The target was a heme-binding protein from Gammaproteobacteria.

Target sequence: MLNQKIVQQLVYSALDIAGHNNQAIAVSVCDTHGELLAFSRMDNVSVQAGLLAQNKAYTSARDRQPSGNLGAWARETGKDLSYWTDSKITGFKGGVPIQRRGQVIGAIGISGLSEDDDEALAEKVIQLVL

Starting nanobody, numbered sequentially along the chain: EVQLVESGGGLVKPGGSLRLSCAASGFRLRYFIMAWFRQAPGKEREFVSAIKGITEPQYADSVKGRFTISRDNAKNSLYLQMNSLRAEDTAVYYCAAVDVIGKSGTKYYWGQGTLVTVSS

Structure prediction before any mutation:
């Protein structure tokens, strides 16, 4: 399972890479239930981006898949995300489940960049820390 | 530009030790998975060891217990301590930086290599 040491390293790594690249992000890490473990929002990142980072992590933990897959599903089927009956669900890319031995042990969510860049950074951070 | 320069190779007797170094420039080691590979004459390049994050380093079975990978982020350098060397460890050793680029895959940056010869 995710412990606090790993959670702190995930948040730090995301902020470090973003800061090095002159980017500004919000990053959120949650457990397998979608409950918040850590959150950080860099200066000049909107409150909405912060909320979105949390919901991206939440979505990926609850549905055990990248949050962008839900957006793709909605586009492909013509349905919308209300079918999930949970207002915290988002279809934006940037939420990624954290897996160990094929099991989801939590999730990370990133906002503040493009959808593709948010997701790529989340995936990179997982690979660097775990 | 990304550059990796290995050093520390040489001739050593079986049972001896060597410490390889890899100096990186143009990027920060902490943003990459760092690894050592080796290539013996007439053979394919093979994995030796890798280090990332806070997880334990990974080693090929053939070197476990004899080789230790480490890095110094302040010096932007990667190391391989090789103990109890055997003739079969003779190879050109390569430093690699591995950049994970999301779903688009993985990109490797390679050094030029340093020759390690283990002979009696």
């Amino acid at each position: 399972m995710l412990n606090q040491k790993i959670v702190q390293q995930l948040v730090y790594s995301a902020l470090d890479i973003a800061g090095h690249n002159n980017q500004a992000i919000a990053v959120s890490v949650c457990d397998t239930h979608g409950e918040l473990l850590a959150f950080s929002r860099m200066d000049n990142v909107s409150v909405q981006a912060g909320l979105l980072a949390q919901n991206k992590a939440y979505t990926s933990a609850r549905d055990r898949q990248p949050s962008g897959n839900l957006g793709a599903w909605a586009r492909e089927t013509g349905k919308d995300l209300s079918y999930w009956t949970d207002s915290k669900i988002t279809g934006f890319k940037g939420g990624v489940p954290i897996q160990r031995r094929g099991q989801v042990i939590g999730a990370i969510g990133i906002s503040g960049l493009s959808e593709d860049d948010d997701e790529a950074l989340a995936e990179k951070v997982i690979q660097l820390v775990l | 530009e990304v550059q990796l320069v290995e050093s520390g190779g040489g001739l050593v007797k079986p049972g001896g030790s060597l410490r390889l170094s890899c100096a990186a420039s143009g990027f920060r080691l902490r943003y990459f998975i760092m690894a050592w590979f080796r290539q013996a004459p007439g053979k394919e390049r093979e994995f030796v060891s890798a280090i990332k994050g806070i997880t334990e380093p990974q080693y090929a079975d053939s070197v476990k217990g004899r080789f230790t990978i480490s890095r110094d982020n302040a010096k932007n350098s990667l190391y391989l301590q090789m103990n109890s060397l055997r003739a079969e460890d003779t190879a050109v050793y390569y430093c690699a930086a591995v950049d994970v680029i999301g779903k688009s895959g993985t990109k490797y940056y390679w050094g030029q290599g340093t020759l390690v010869t283990v002979s009696s």

All structures were computed, and every reported effect rests on a model's assessment of the predicted interface rather than on measurement.

The first mutant combined Y31L and K52F, and its predicted affinity fell sharply from that of the starting design. Binder Y31, in CDR1, had lain against target D16, I17 and H20 and hydrogen-bonded to D16 and K124, while K52, in CDR2, had touched target L130. The mutant could not be placed reliably on the target, and the two effects could not be separated. The starting design remained the current lead.

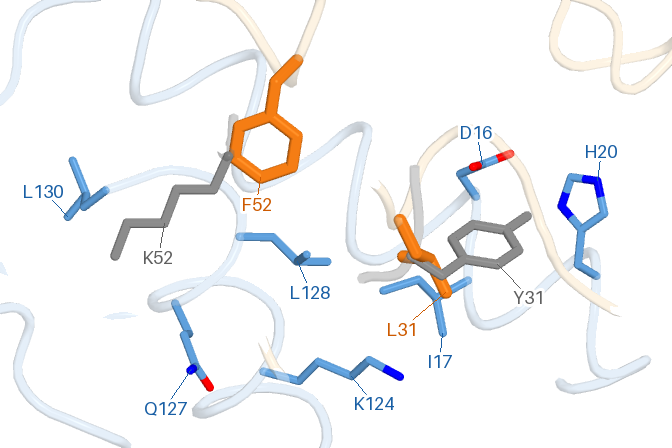
Y31L and K52F near target D16, I17, H20 and L130, with old side chains in gray, new ones in orange and target residues in blue. The close-ups each come from a single predicted structure, whose polar contacts are dashed; the description keeps to bonds found in a majority of the models.

With the CDR2 substitution G53L, interaction with the target was predicted to be strongly favoured. Leucine kept glycine's backbone hydrogen bond to target L128 and added packing against Q9, L128 and V129, probably filling space over a largely nonpolar patch. Binder I54 exchanged target I6 for V129, binder T55 gained a hydrogen bond to the target L130 backbone, and binder V100 reached target K124. G53L was carried forward.

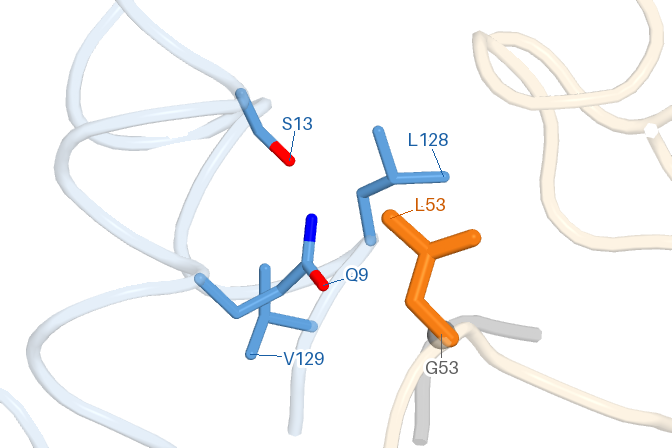
G53L beside target Q9, S13, L128 and V129.

As a variant of the current lead, K52Q was predicted to be a much weaker binder. In the lead, lysine lay along target Q127 and L130 and hydrogen-bonded to both backbones. Glutamine touched L128 and L130 but made neither bond, perhaps because it is shorter and uncharged. Binder Y31 also lost its bond to the target D16 backbone.

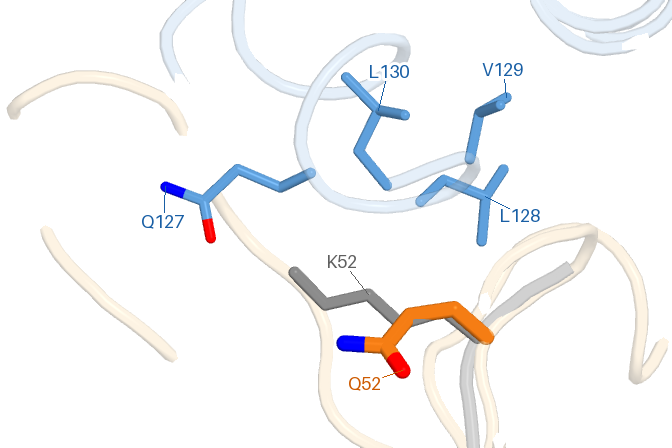
K52Q beside target residues Q127 to L130.

Predicted affinity was essentially flat for R28Y, in CDR1. Tyrosine rested against target H20 as arginine had, suggesting that this contact needed no positive charge. A backbone hydrogen bond between binder K103 and target E123 disappeared without evident cost. The substitution was not kept.

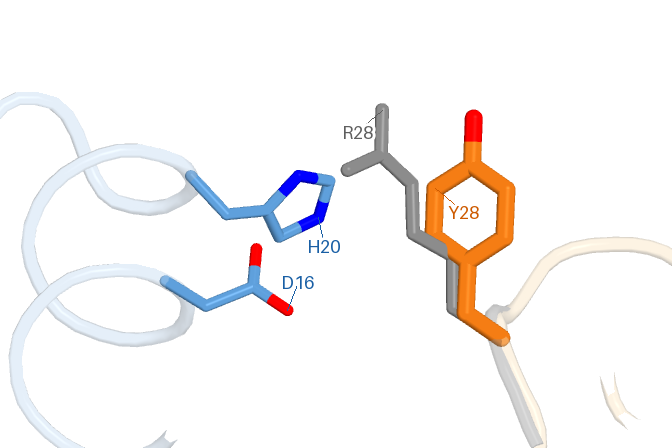
R28Y near target D16 and H20.

Under the CDR2 substitution I54V, the modelled interaction was largely unaffected. The smaller valine retained target Q9 and V129 but no longer reached K5. Elsewhere, binder R28 left target H20, and binder K103 lost its bond to target E123 and approached the like-charged target K93. These shifts appeared tolerable, and the lead was unchanged.

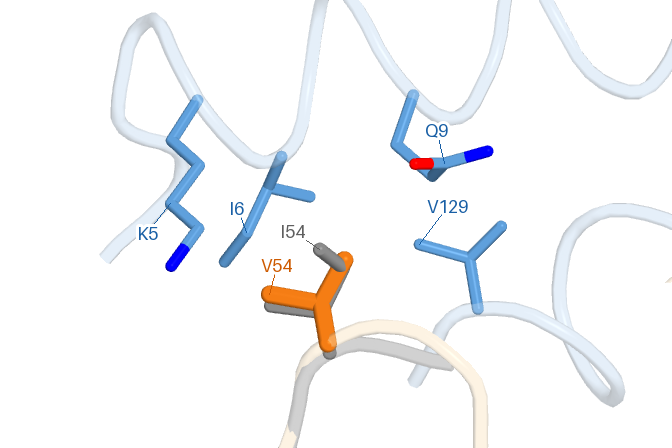
I54V among target K5, I6, Q9 and V129.

Relative to the current lead, the mutant carrying R28P and T55E was a stronger predicted binder. Proline preserved the contact with target H20. In CDR2, glutamate stayed against target L130 but traded threonine's hydrogen bond to that residue for a backbone bond with V129 and a salt bridge with target R100. Binder I54 also regained target I6. The charge pairing may have helped, but neither substitution was tested alone. Both were carried forward.

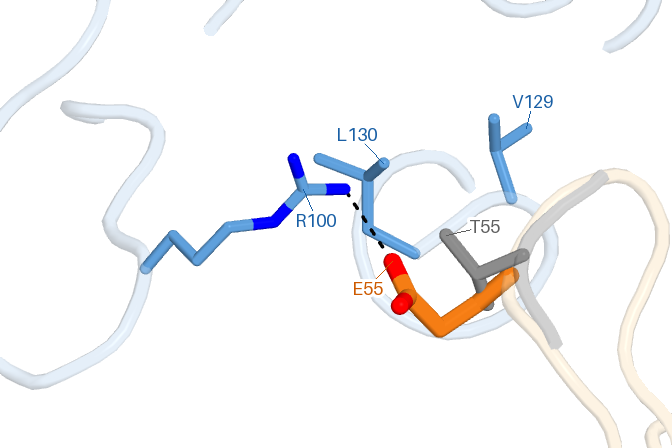
T55E beside target R100, V129 and L130.

Computed affinity went down with E55P. Contact with target L130 survived, but the R100 salt bridge and V129 backbone bond did not. Proline lacks an amide hydrogen and restricts the backbone, so it may have imposed an unsuitable shape on CDR2. E55 was retained.

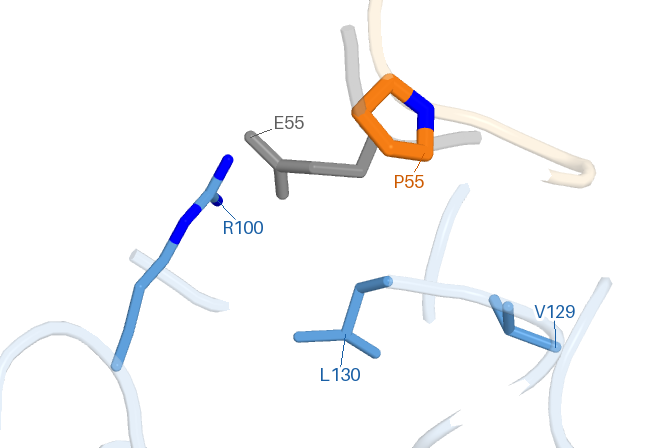
E55P beside target R100, V129 and L130.

With I33Q and E55I together, interaction was predicted to be strongly disfavoured. Binder I33, in CDR1, had packed against target L128, whereas the polar glutamine only grazed Q127 and L128. Isoleucine at position 55 kept target L130 but lost the bonds to R100 and V129, and binder V100 parted from target K124. Poorer hydrophobic cover of L128 was a plausible cause, although the pair did not isolate it.

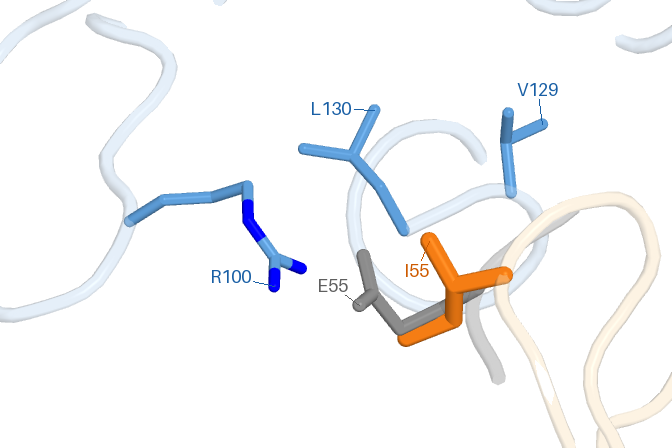
E55I beside target R100, V129 and L130.

K52W was modelled as a far weaker binder than the current lead. Tryptophan kept the hydrogen bond to the target Q127 backbone and lay against V129 and L130, but the bond to L130 was lost, as was the contact of binder I54 with target I6. A bulky ring with a single donor apparently could not replace lysine's flexible chain and amino group.

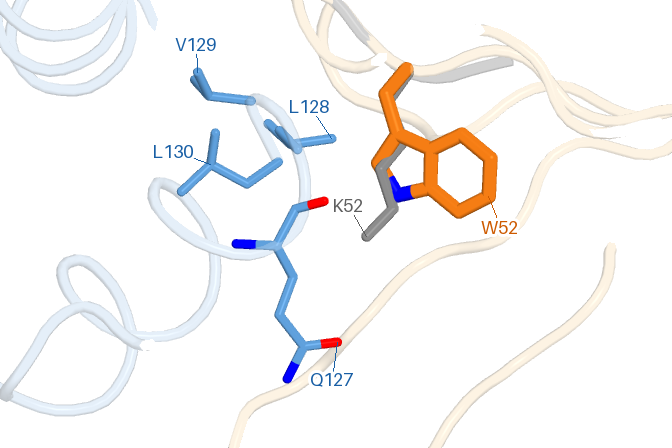
K52W alongside target residues Q127 to L130.

Predicted affinity dropped steeply for K52L. Leucine touched only target L130, and its side chain could donate no hydrogen bond to the Q127 or L130 backbone. Nonpolar contact alone therefore seemed insufficient at this position.

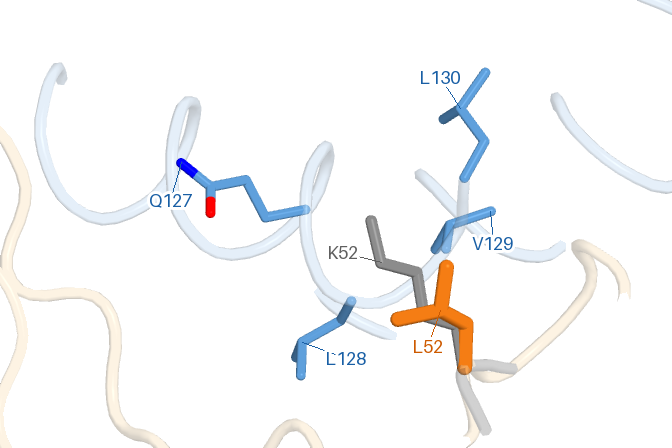
K52L alongside target residues Q127 to L130.

In the mutant combining I33L and G102F, the computed interaction was heavily disfavoured. Leucine barely reached target L128, against which isoleucine had packed. In CDR3, phenylalanine leaned on target E123, where glycine had only skimmed A120 and E123. Binder K52 also lost its hydrogen bond and packing with target Q127. Either the altered branching at 33 or the bulk at 102 could have disturbed the fit.

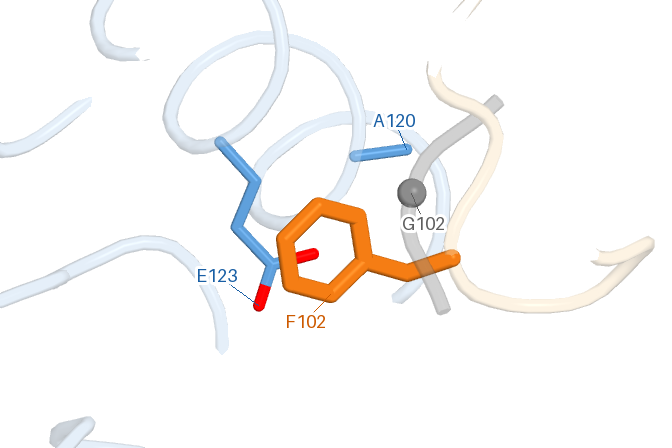
G102F near target A120 and E123.

As a variant of the current lead, E55V was predicted to bind about equally well. Valine kept target L130 while giving up the R100 salt bridge and V129 backbone bond, so neither appeared essential. Proline had lost the same bonds, which pointed to its backbone constraint as the reason it fared worse. Valine's resemblance to isoleucine also cast more suspicion on I33Q in the earlier pair. E55 stayed in the lead.

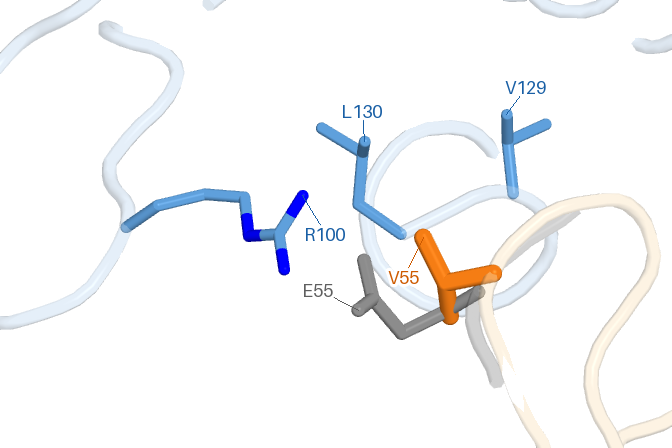
E55V beside target R100, V129 and L130.

For K52Y with G102H, predicted affinity was sharply down. Histidine made contact with target E119 and A120 and hydrogen-bonded to E123, much more than glycine had done. Tyrosine, however, kept only the packing against target L130, and binder V100 lost target K124. The result was consistent with the other K52 replacements, though a cost from histidine could not be excluded.

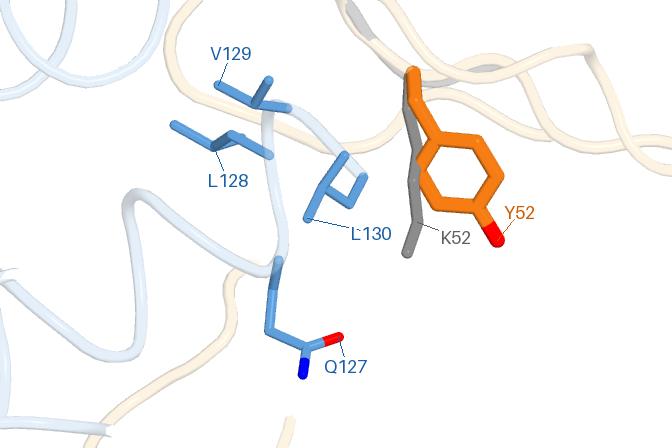
K52Y alongside target residues Q127 to L130.

Under the paired substitutions E55Y and K103M, interaction was predicted to be little affected. Tyrosine kept the backbone bond to target V129 and the L130 contact, and replaced the salt bridge with packing against I6 and R100. In CDR3, methionine settled against target V96, E119 and E123, where lysine had only brushed the latter two. The added contacts brought no clear gain, and neither substitution was kept.

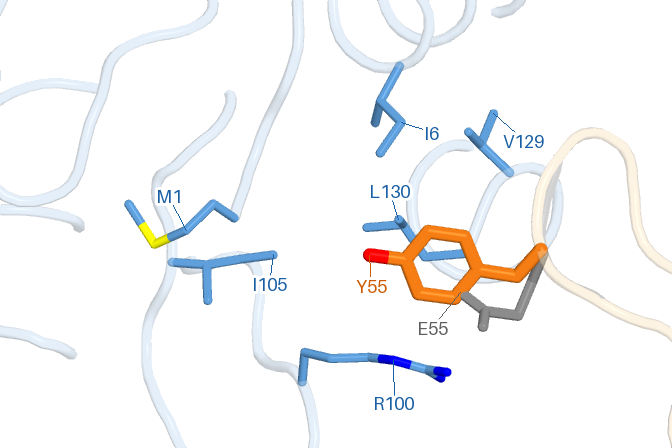
E55Y among target residues including I6, R100, V129 and L130.

Compared with the current lead, the CDR3 mutant T106K was a stronger predicted binder. Threonine had made no consistent contact with the target, and lysine only grazed Q127, while binder K103 gained a backbone hydrogen bond to that same target residue. The direct contact was too slight to explain the gain, which may have come from a shift in the loop. T106K was carried forward.

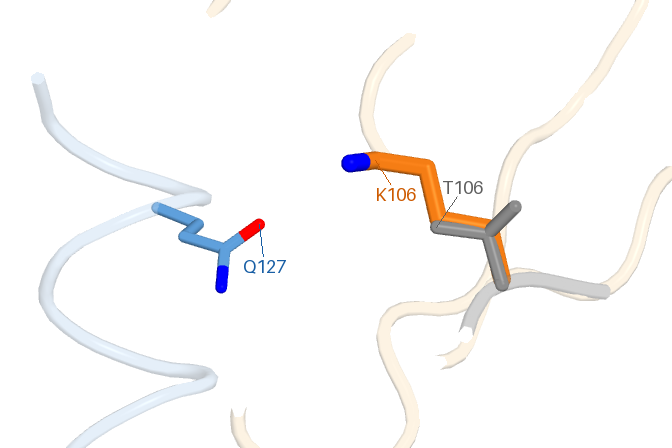
T106K near target Q127.

The best design overall carried R28P, G53L, T55E and T106K. Its interface was modelled with confidence, and it was predicted to bind far better than the starting nanobody.

Final sequence: EVQLVESGGGLVKPGGSLRLSCAASGFPLRYFIMAWFRQAPGKEREFVSAIKLIEEPQYADSVKGRFTISRDNAKNSLYLQMNSLRAEDTAVYYCAAVDVIGKSGKKYYWGQGTLVTVSS

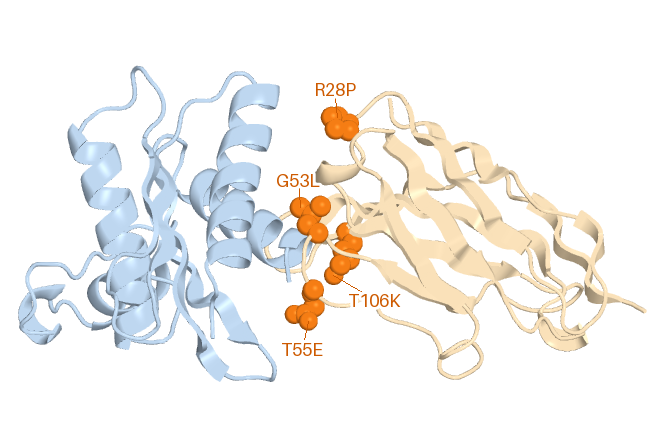
The whole final complex, with the target in pale blue, the binder in pale orange and the side chains that differ from the start as orange spheres.

Taken together, the predictions favoured a binder whose CDR2 gripped the target's C-terminal residues, Q127 to L130. They preferred lysine at binder position 52, donating hydrogen bonds to the target backbone, and leucine over glycine at 53, covering target Q9, L128 and V129. Isoleucine or valine served at 54. Position 55 accepted glutamate, valine or, alongside K103M, tyrosine, each touching target L130.

Around this core, the favoured design kept binder I33 as a hydrophobic partner for target L128 and the aromatic Y31 against target D16, I17 and H20, although both were varied only in pairs. Salt bridges from binder R30 to target D16 and from binder D99 to target K124 were present but untested. Position 28 tolerated quite different side chains, and lysine was preferred to threonine at 106. The predictions argued against replacing K52 or placing proline at 55 and, less certainly, against changing Y31 or I33 or adding bulk at G102.